# Designing a minibinder against an Fe2OG dioxygenase domain

The target is a metazoan Fe2OG dioxygenase domain-containing protein.

Target sequence: MLIFQDFISKEEENTLLMELEPYLKRMRYEFDHWDNAIHGYRETEKTNWNEENKNIIRRIKKLAFPEDTTTLQHIHVLDITKDGYIKPHIDSVRFCGNIITGISLLSTSVMRLIHEKNPEFKVDVLLPQRSLYIMKNLVRFEYTHQVLADKDSFHRGNHIPRERRISIMCRNEPSIS

Starting binder: MDEALEELREKAVAFIETIIVIAGDTPVYVTVSNADGDEVDLELHRDDDGEYVIEVLDDDEAELDR

Predicted complex (target, then binder):
């Protein structure tokens, strides 16, 4: 897993938010889907972006994906509330290749990684606001990942406030079914 | 010296080296926990020569006060 702090500027975060917020505000948050991996959320897939935000996404893709990799055209946008969280999961290998990358907007969060078959260790990674993560190969396929709710968000014994968080995620096509 | 704590720290460092790589000069913070709830706090950064460094943060706090 690769982590880049301050990957986007405050201005770049704002340009992403300005394009996303009018669309997101029309959606309701989902809380009652107890068999879903995500609680207190709303989500969309977006292909068309303004020129400024296309450049941000292009920069993300150029860093995260080899040139011979086909990326998915749809960008996944996930908006979770302060009390929202993402349960431990591994993204489907049927619909997503070996690389997942995401930008954290609005809030710092704690991402927890646990190896699915050998859960000796629990790894809590601090993902600051405006940071980029790239999850590939071993971590992509063999580790569950989750995003902690505000009430569970601790680092070094200190509560790390987790507010509303928007993530923008790019994925590549699976190479073999 | 707690031999079990030192062994946990060594295992945590070795484990993190296999799964997390930082890019750039900004440090990354990670906590590794075992099933018993013992925690190791790590700072991951690159030094001035570009070498990847994993520091255990708890040692600095404990040793400085003793």
């Amino acid at each position: 897993m690769l982590i880049f702090q301050d990957f986007i500027s405050k201005e770049e975060e704002n340009t992403l938010l300005m394009e996303l917020e009018p669309y997101l505000k029309r959606m309701r948050y989902e809380f009652d889907h107890w068999d879903n991996a995500i609680h207190g959320y709303r989500e969309t897939e977006k292909t068309n972006w303004n020129e400024e935000n296309k450049n941000i996404i292009r920069r993300i893709k150029k860093l995260a994906f080899p040139e011979d990799t086909t990326t998915l055209q749809h960008i996944h946008v996930l908006d979770i509330t302060k009390d929202g969280y993402i349960k431990p999961h591994i993204d489907s290998v049927r619909f997503c290749g070996n690389i997942i990358t995401g930008i954290s907007l609005l809030s710092t969060s704690v991402m927890r990684l646990i190896h699915e078959k050998n859960p000796e260790f629990k790894v809590d990674v601090l993902l600051p606001q405006r940071s980029l993560y790239i999850m590939k190969n071993l971590v992509r396929f063999e580790y569950t990942h989750q995003v902690l709710a505000d009430k569970d968000s601790f680092h070094r014994g200190n509560h790390i406030p987790r507010e509303r968080r928007i993530s923008i995620m790019c994925r590549n096509e699976p190479s073999i079914s | 010296m707690d031999e079990a704590l030192e062994e946990l720290r060594e295992k945590a460092v070795a484990f993190i080296e296999t799964i997390i790589v930082i890019a750039g000069d900004t440090p990354v913070y990670v906590t590794v926990s075992n099933a018993d709830g013992d925690e190791v706090d790590l700072e991951l950064h690159r030094d001035d020569d570009g070498e990847y460094v994993i520091e255990v943060l708890d040692d600095d706090e404990a040793e400085l006060d003793r």

Every structure and binding outcome here is a computer prediction, not a measurement.

## The binder's first helix and second strand

In round 1, with glutamate in place of the binder's Lys11 and valine in place of Ile16, the complex is predicted to form about as readily as with the starting design, our incumbent. Lys11 lies against the target's Phe121, whereas glutamate sits near the like charge of target Glu120. The shorter Val16 loses steady contact with target Val123. Meanwhile, binder Ala35 gains a backbone hydrogen bond with Glu120, which may offset these costs. Neither mutation is kept.

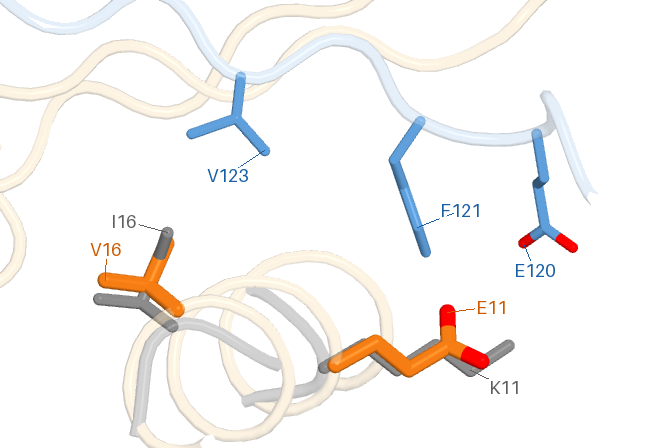
Glutamate in place of Lys11 and valine in place of Ile16 near target Glu120, Phe121 and Val123, with old side chains gray, new ones orange and target residues blue. Throughout, dashed lines are the polar contacts of just the one model drawn; some don't hold up in repeat predictions, and the text doesn't count them.

Round 2 puts tyrosine in place of Val30, and the predicted effect on binding is a large reduction from the incumbent. Val30, on the binder's second strand, rests against the target's Val125. The model cannot place the variant reliably, so there are no new contacts to read. Plausibly, a site suited to compact valine has no room for an aromatic ring.

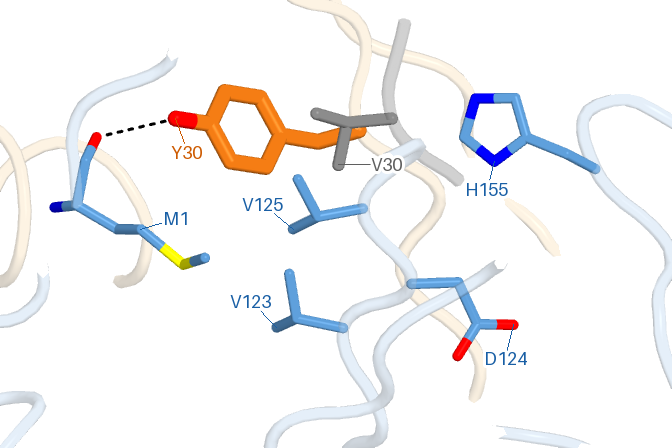
Tyrosine in place of Val30, with target Met1, Val123, Asp124, Val125 and His155.

According to the prediction for round 3, arginine in place of Ile19 makes the binder worse at holding the target. From the first helix, Ile19 nestles against target Val123, Val139 and Tyr143, and its backbone hydrogen-bonds with that of target Met1. Arginine reaches the target's Leu138 and both touches and hydrogen-bonds to Tyr143, but gives up the valines and the backbone bond. A new polar contact apparently does not repay the loss of a close hydrophobic fit.

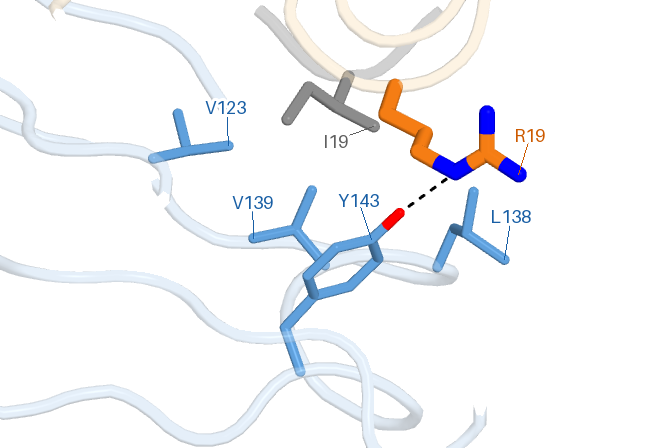
Arginine in place of Ile19, with target Val123, Leu138, Val139 and Tyr143.

Round 4 combines methionine in place of Leu8 with asparagine in place of Val30, and computed binding is far worse than the incumbent's. Leu8 ordinarily meets target Phe121, and Val30 meets target Val125; the variant has no trustworthy binding arrangement. Asparagine brings a polar amide to a nonpolar contact. Together with round 2, this suggests that position 30 needs to be both compact and hydrophobic, although Met8 may share the blame.

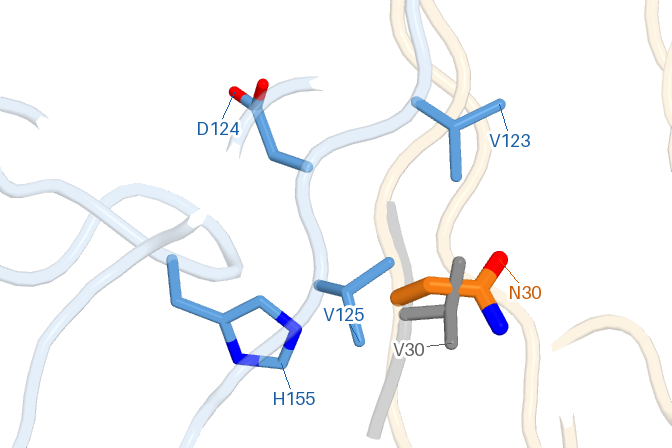
Asparagine in place of Val30, with target Val123, Asp124, Val125 and His155.

With valine in place of Ile19 and glycine in place of Ala35, the round 5 variant's affinity is estimated to be far lower than the incumbent's. Its position on the target is uncertain. Valine is a carbon shorter than isoleucine and may underfill the patch around target Val139 and Tyr143. Ala35 only grazes target Glu120, but glycine could loosen its loop, so either mutation might be responsible.

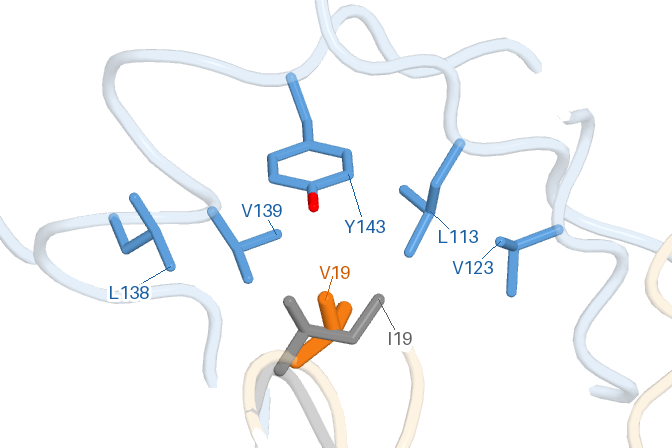
Valine in place of Ile19, with target Leu113, Val123, Leu138, Val139 and Tyr143.

In round 6, glutamine in place of Ile19 and isoleucine in place of Asn34 are predicted to weaken binding. Asn34 normally sits against target Phe121, and again the model finds no dependable placement for the variant. The mutations cannot be separated, but the results at position 19 all fit a hydrophobic patch that prefers isoleucine's size and character. The starting design remains the incumbent.

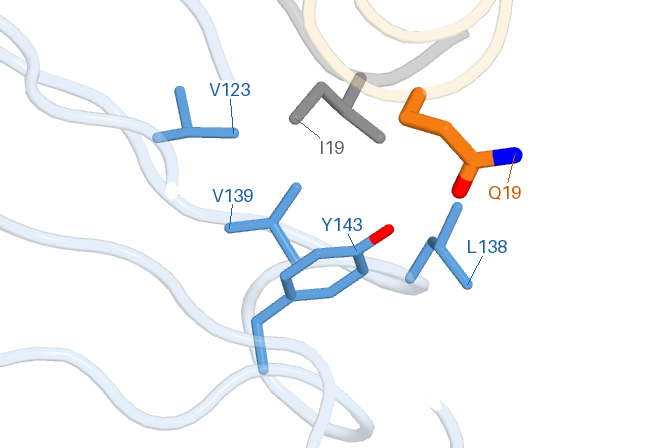
Glutamine in place of Ile19, laid onto the earlier design's pose, with target Val123, Leu138, Val139 and Tyr143.

## The loop between the binder's first two strands, and the strand that follows

In round 7, with serine in place of Gly24 and threonine in place of Pro27, the complex is predicted to form far more readily. Neither glycine nor serine at position 24 touches the target steadily, and Thr27 keeps proline's backbone hydrogen bond to target Gln5. The gains lie elsewhere: binder Thr26 now rests on target Phe4 and hydrogen-bonds to the Gln5 backbone, while binder Asp58 gains a backbone hydrogen bond to target Arg156. The mutations probably reshape the loop so that an unchanged neighbor fits better. Both enter the new incumbent.

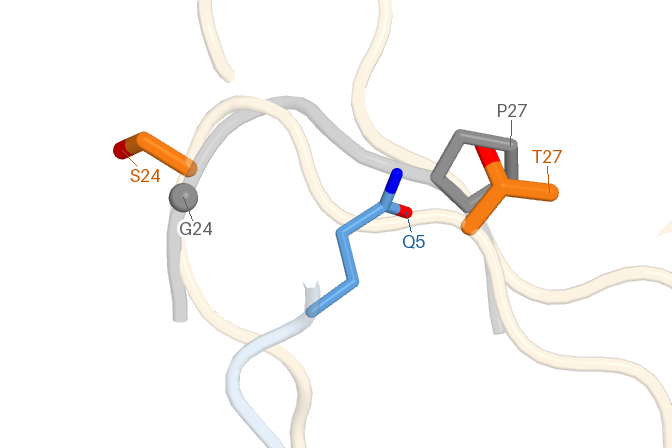
Serine in place of Gly24 and threonine in place of Pro27, with target Gln5.

Round 8 introduces lysine in place of Thr26 and phenylalanine in place of Asp65, and the computed effect is a large reduction in binding. Thr26 tucks against target Ile3, Phe4 and Gln5, with a small side chain that offers both a methyl and a hydroxyl group. Long, charged lysine would struggle to imitate it. Asp65, in the second helix, has no lasting target contact, which makes Lys26 the likelier cause, but the variant cannot be positioned well enough to check.

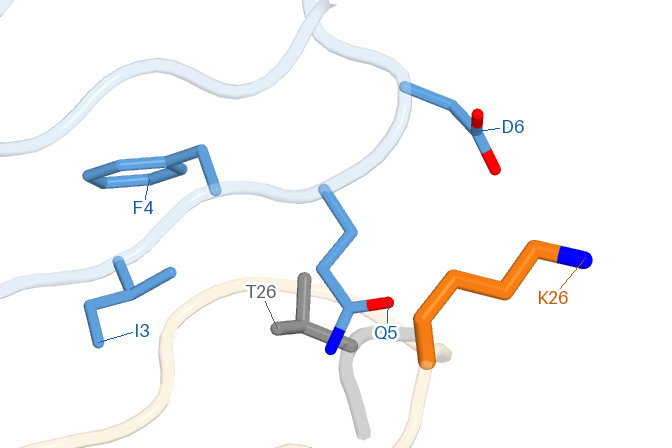
Lysine in place of Thr26, with target Ile3, Phe4, Gln5 and Asp6.

The prediction for round 9 is that aspartate in place of Ala23 and isoleucine in place of Leu64 make the binder worse at holding the target. Asp23 still touches target Phe4 but loses alanine's backbone hydrogen bond with target Ile3. Binder Val21 also loses its bond with Ile3, and Thr26 loses its hold on Phe4 and the Gln5 backbone. Ile64 picks up target Asn158, where leucine only brushed Arg156. A charge beside the Phe4 ring may be disturbing the backbone pairing, though Asp23 is not tested alone.

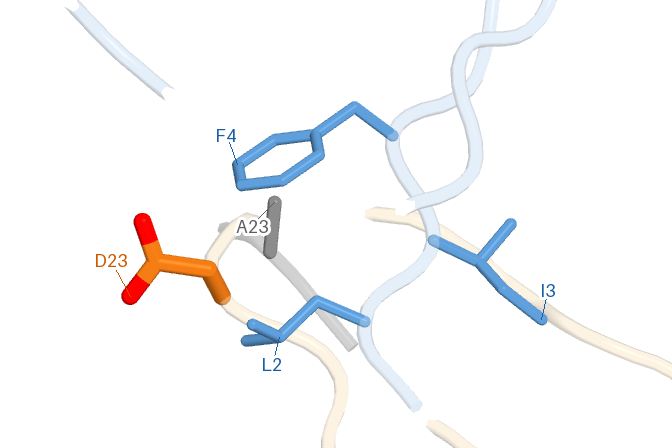
Aspartate in place of Ala23, with target Leu2, Ile3 and Phe4.

Round 10, with methionine in place of Val28 and threonine in place of Tyr29, is predicted to bind far worse than the incumbent. Met28 keeps valine's contact with target Ile3. Tyr29 pairs its backbone with target Leu126 and lies against Leu126 and His155; threonine leaves Leu126, bonding to His155 and touching Arg156. Binder Thr31 loses its hydrogen bond to His155, and Thr26 again loses Phe4 and the Gln5 backbone. Although Ala35 gains a backbone bond with target Glu120, the strand seems less well seated.

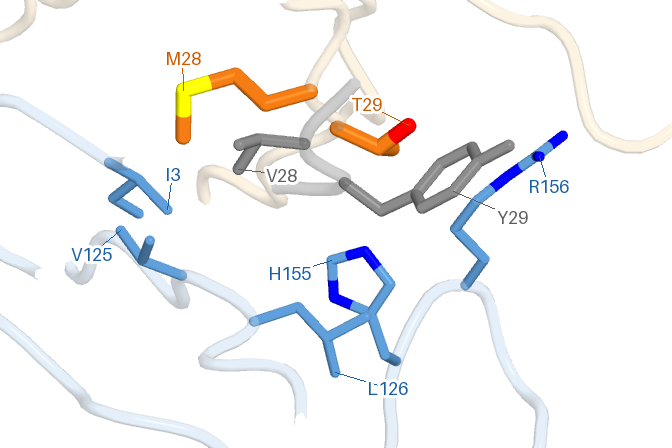
Methionine in place of Val28 and threonine in place of Tyr29, with target Ile3, Val125, Leu126, His155 and Arg156.

## Around the target's Arg156 and Gln5

With aspartate in place of Glu61 and leucine in place of Ala62, affinity in round 11 is estimated to be close to the incumbent's. Both original residues lie in the binder's second helix and only skim target Arg156. Asp61 has no steady contact, and Leu62 remains marginal. Such peripheral positions appear to have little to gain or lose from these mutations, and the round 7 design stays.

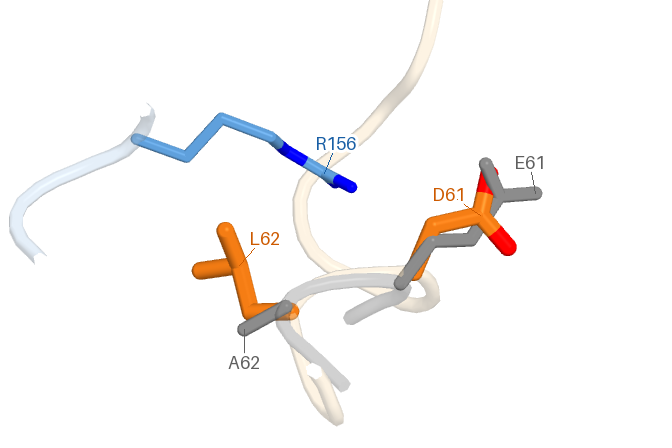
Aspartate in place of Glu61 and leucine in place of Ala62, with target Arg156.

In round 12, asparagine in place of Asp25 and glycine in place of Leu57 are predicted to weaken binding greatly. Asn25 loses aspartate's faint contact with target Gln5. Leu57, in a binder loop, leans on target Arg156, whose long side chain offers nonpolar surface as well as charge; glycine scarcely reaches it. Binder Glu43 gains a salt bridge with Arg156, and Ile19 gains contact with target Val123. However, binder Val21 and Ala23 lose their backbone bonds with target Ile3, and Thr26 leaves Phe4, which probably costs more.

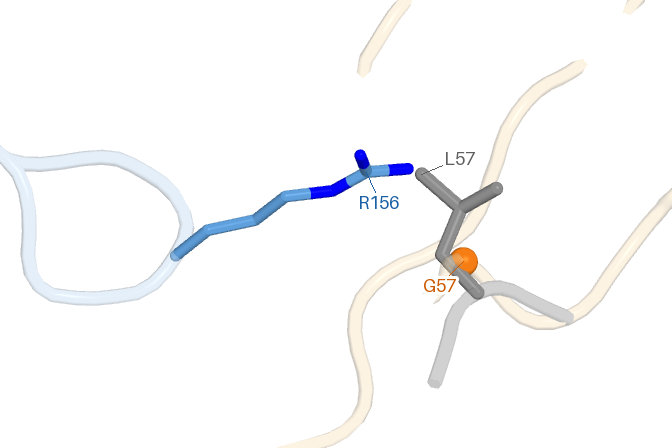
Glycine in place of Leu57, with target Arg156.

In round 13, with glutamine in place of Thr27 and phenylalanine in place of Glu61, the modelled complex forms far less readily. Gln27 retains the backbone bond to target Gln5, and Phe61 settles against target Arg156 more fully than glutamate does. Yet binder Thr26 trades its bond to the Gln5 backbone for another bond to that residue and loses Phe4, while Val21 loses its bond with target Ile3. The contacts do not reveal which mutation causes these shifts.

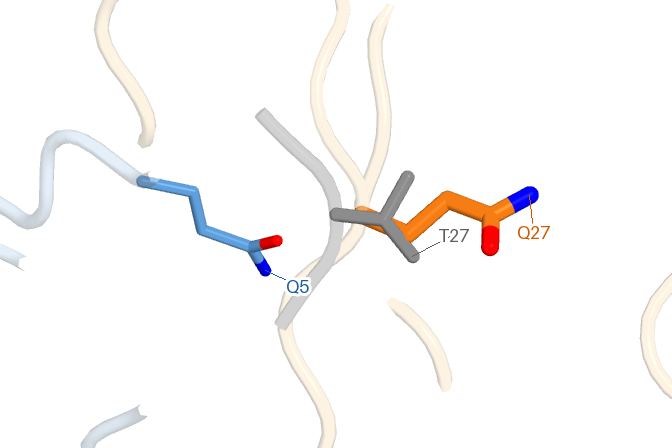
Glutamine in place of Thr27, with target Gln5.

Round 14 puts alanine in place of Leu57 and glutamine in place of Ala62, and the predicted effect is a large reduction in binding. Alanine hardly reaches target Arg156, though Gln62 now touches and hydrogen-bonds to it. As in round 12, the Glu43 salt bridge and the Ile19 contact with target Val123 appear, while Val21 loses its bond with target Ile3 and Thr26 loses Phe4. Thr26 also loses the Gln5 backbone bond. Seeing a similar pattern with different accompanying mutations suggests that Leu57's bulk helps position the whole binder.

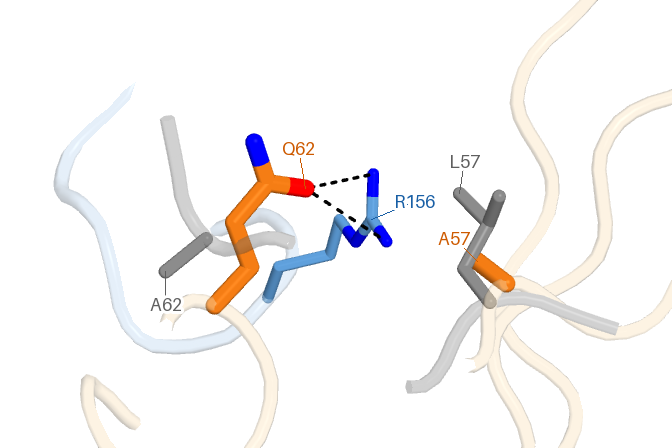
Alanine in place of Leu57 and glutamine in place of Ala62, with target Arg156.

## The paired strands and their connecting loop

According to the prediction for round 15, threonine in place of Ser33 makes the binder better at holding the target. Both residues touch target Lys122 and pair with its backbone, and binder Leu8 actually loses target Phe121, so the contacts do not explain the gain. Threonine's branched side chain favors strand geometry and may steady the pairing. Thr33 joins the incumbent.

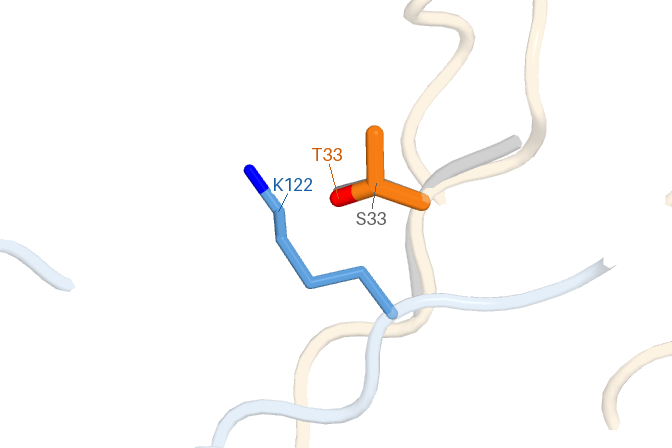
Threonine in place of Ser33, with target Lys122.

Round 16, with methionine in place of Val21 and glycine in place of Ala23, is computed to bind better than that incumbent. Met21, on the first strand, preserves the backbone bonds with target Met1 and Ile3 and the contact with Leu2. Gly23 keeps its backbone bond with Ile3 but gives up target Phe4, and binder Thr26 stops touching Ile3. Methionine may fit Leu2 better, or glycine may ease the entry to the loop; the contacts leave this open. Both are carried forward.

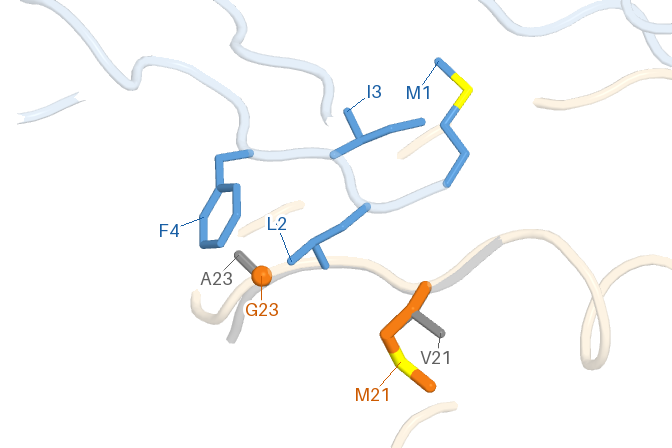
Methionine in place of Val21 and glycine in place of Ala23, with target Met1, Leu2, Ile3 and Phe4.

With proline in place of Thr27, the round 17 variant's affinity is estimated to be close to the incumbent's. The backbone bond to target Gln5 persists. Binder Ser24 takes over from Thr26 in touching target Phe4 and bonding to the Gln5 backbone; Val28 gains Gln5, while Met21 loses target Leu2. Because restoring proline costs so little, Ser24 may be the main contributor in round 7, although the surrounding sequence has since changed. Thr27 stays.

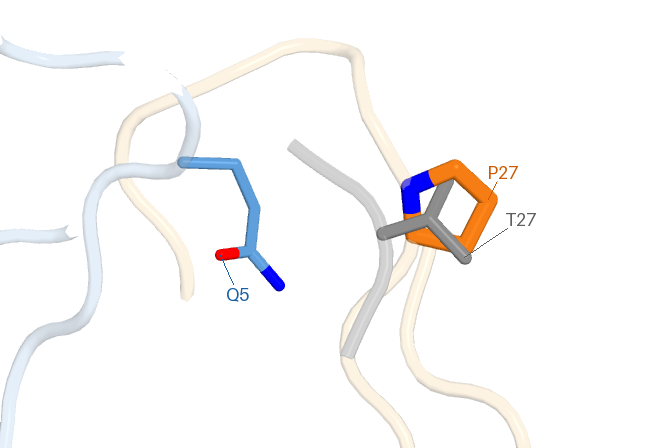
Proline in place of Thr27, with target Gln5.

## The whole interface

The best design comes from round 16 and carries Met21, Gly23, Ser24, Thr27 and Thr33. Its interface is modelled with confidence, and it is predicted to bind far better than the starting design.

Final binder: MDEALEELREKAVAFIETIIMIGSDTTVYVTVTNADGDEVDLELHRDDDGEYVIEVLDDDEAELDR

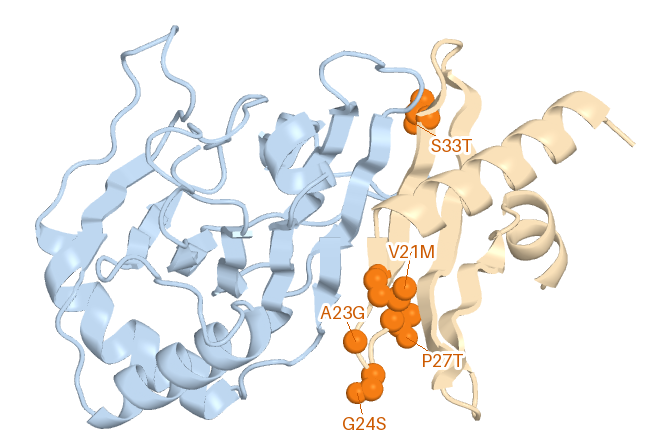
The final complex, with the target pale blue, the binder pale orange and side chains that differ from the start as orange spheres.

The predictions favor a binder that pairs its backbone with two stretches of the target. Binder residues 19, 21 and 23 bond with target Met1 and Ile3, while residues 29, 31 and 33 bond with target Leu126, Asp124 and Lys122. Threonine suits position 33, and methionine at 21 works alongside glycine at 23. The connecting loop does well with Ser24 and Thr26 near target Phe4 and Gln5, and with either threonine or proline at 27.

Around this pairing, the predictions favor well-fitted hydrophobic side chains: isoleucine at 19 against target Val139 and Tyr143, compact valine at 30 against Val125, tyrosine at 29 against Leu126, and leucine at 57 against Arg156. Binder Phe15, never mutated here, covers target Phe121, Val123 and Tyr143.

They argue against arginine at 19 and tyrosine at 30. With less certainty, since the mutations come in pairs, they also disfavor polar or undersized replacements at these hydrophobic positions, aspartate at 23 and lysine at 26. Extra contacts with target Arg156 appear to be a poor trade whenever the binder loosens its grip on Ile3, Phe4 and Gln5.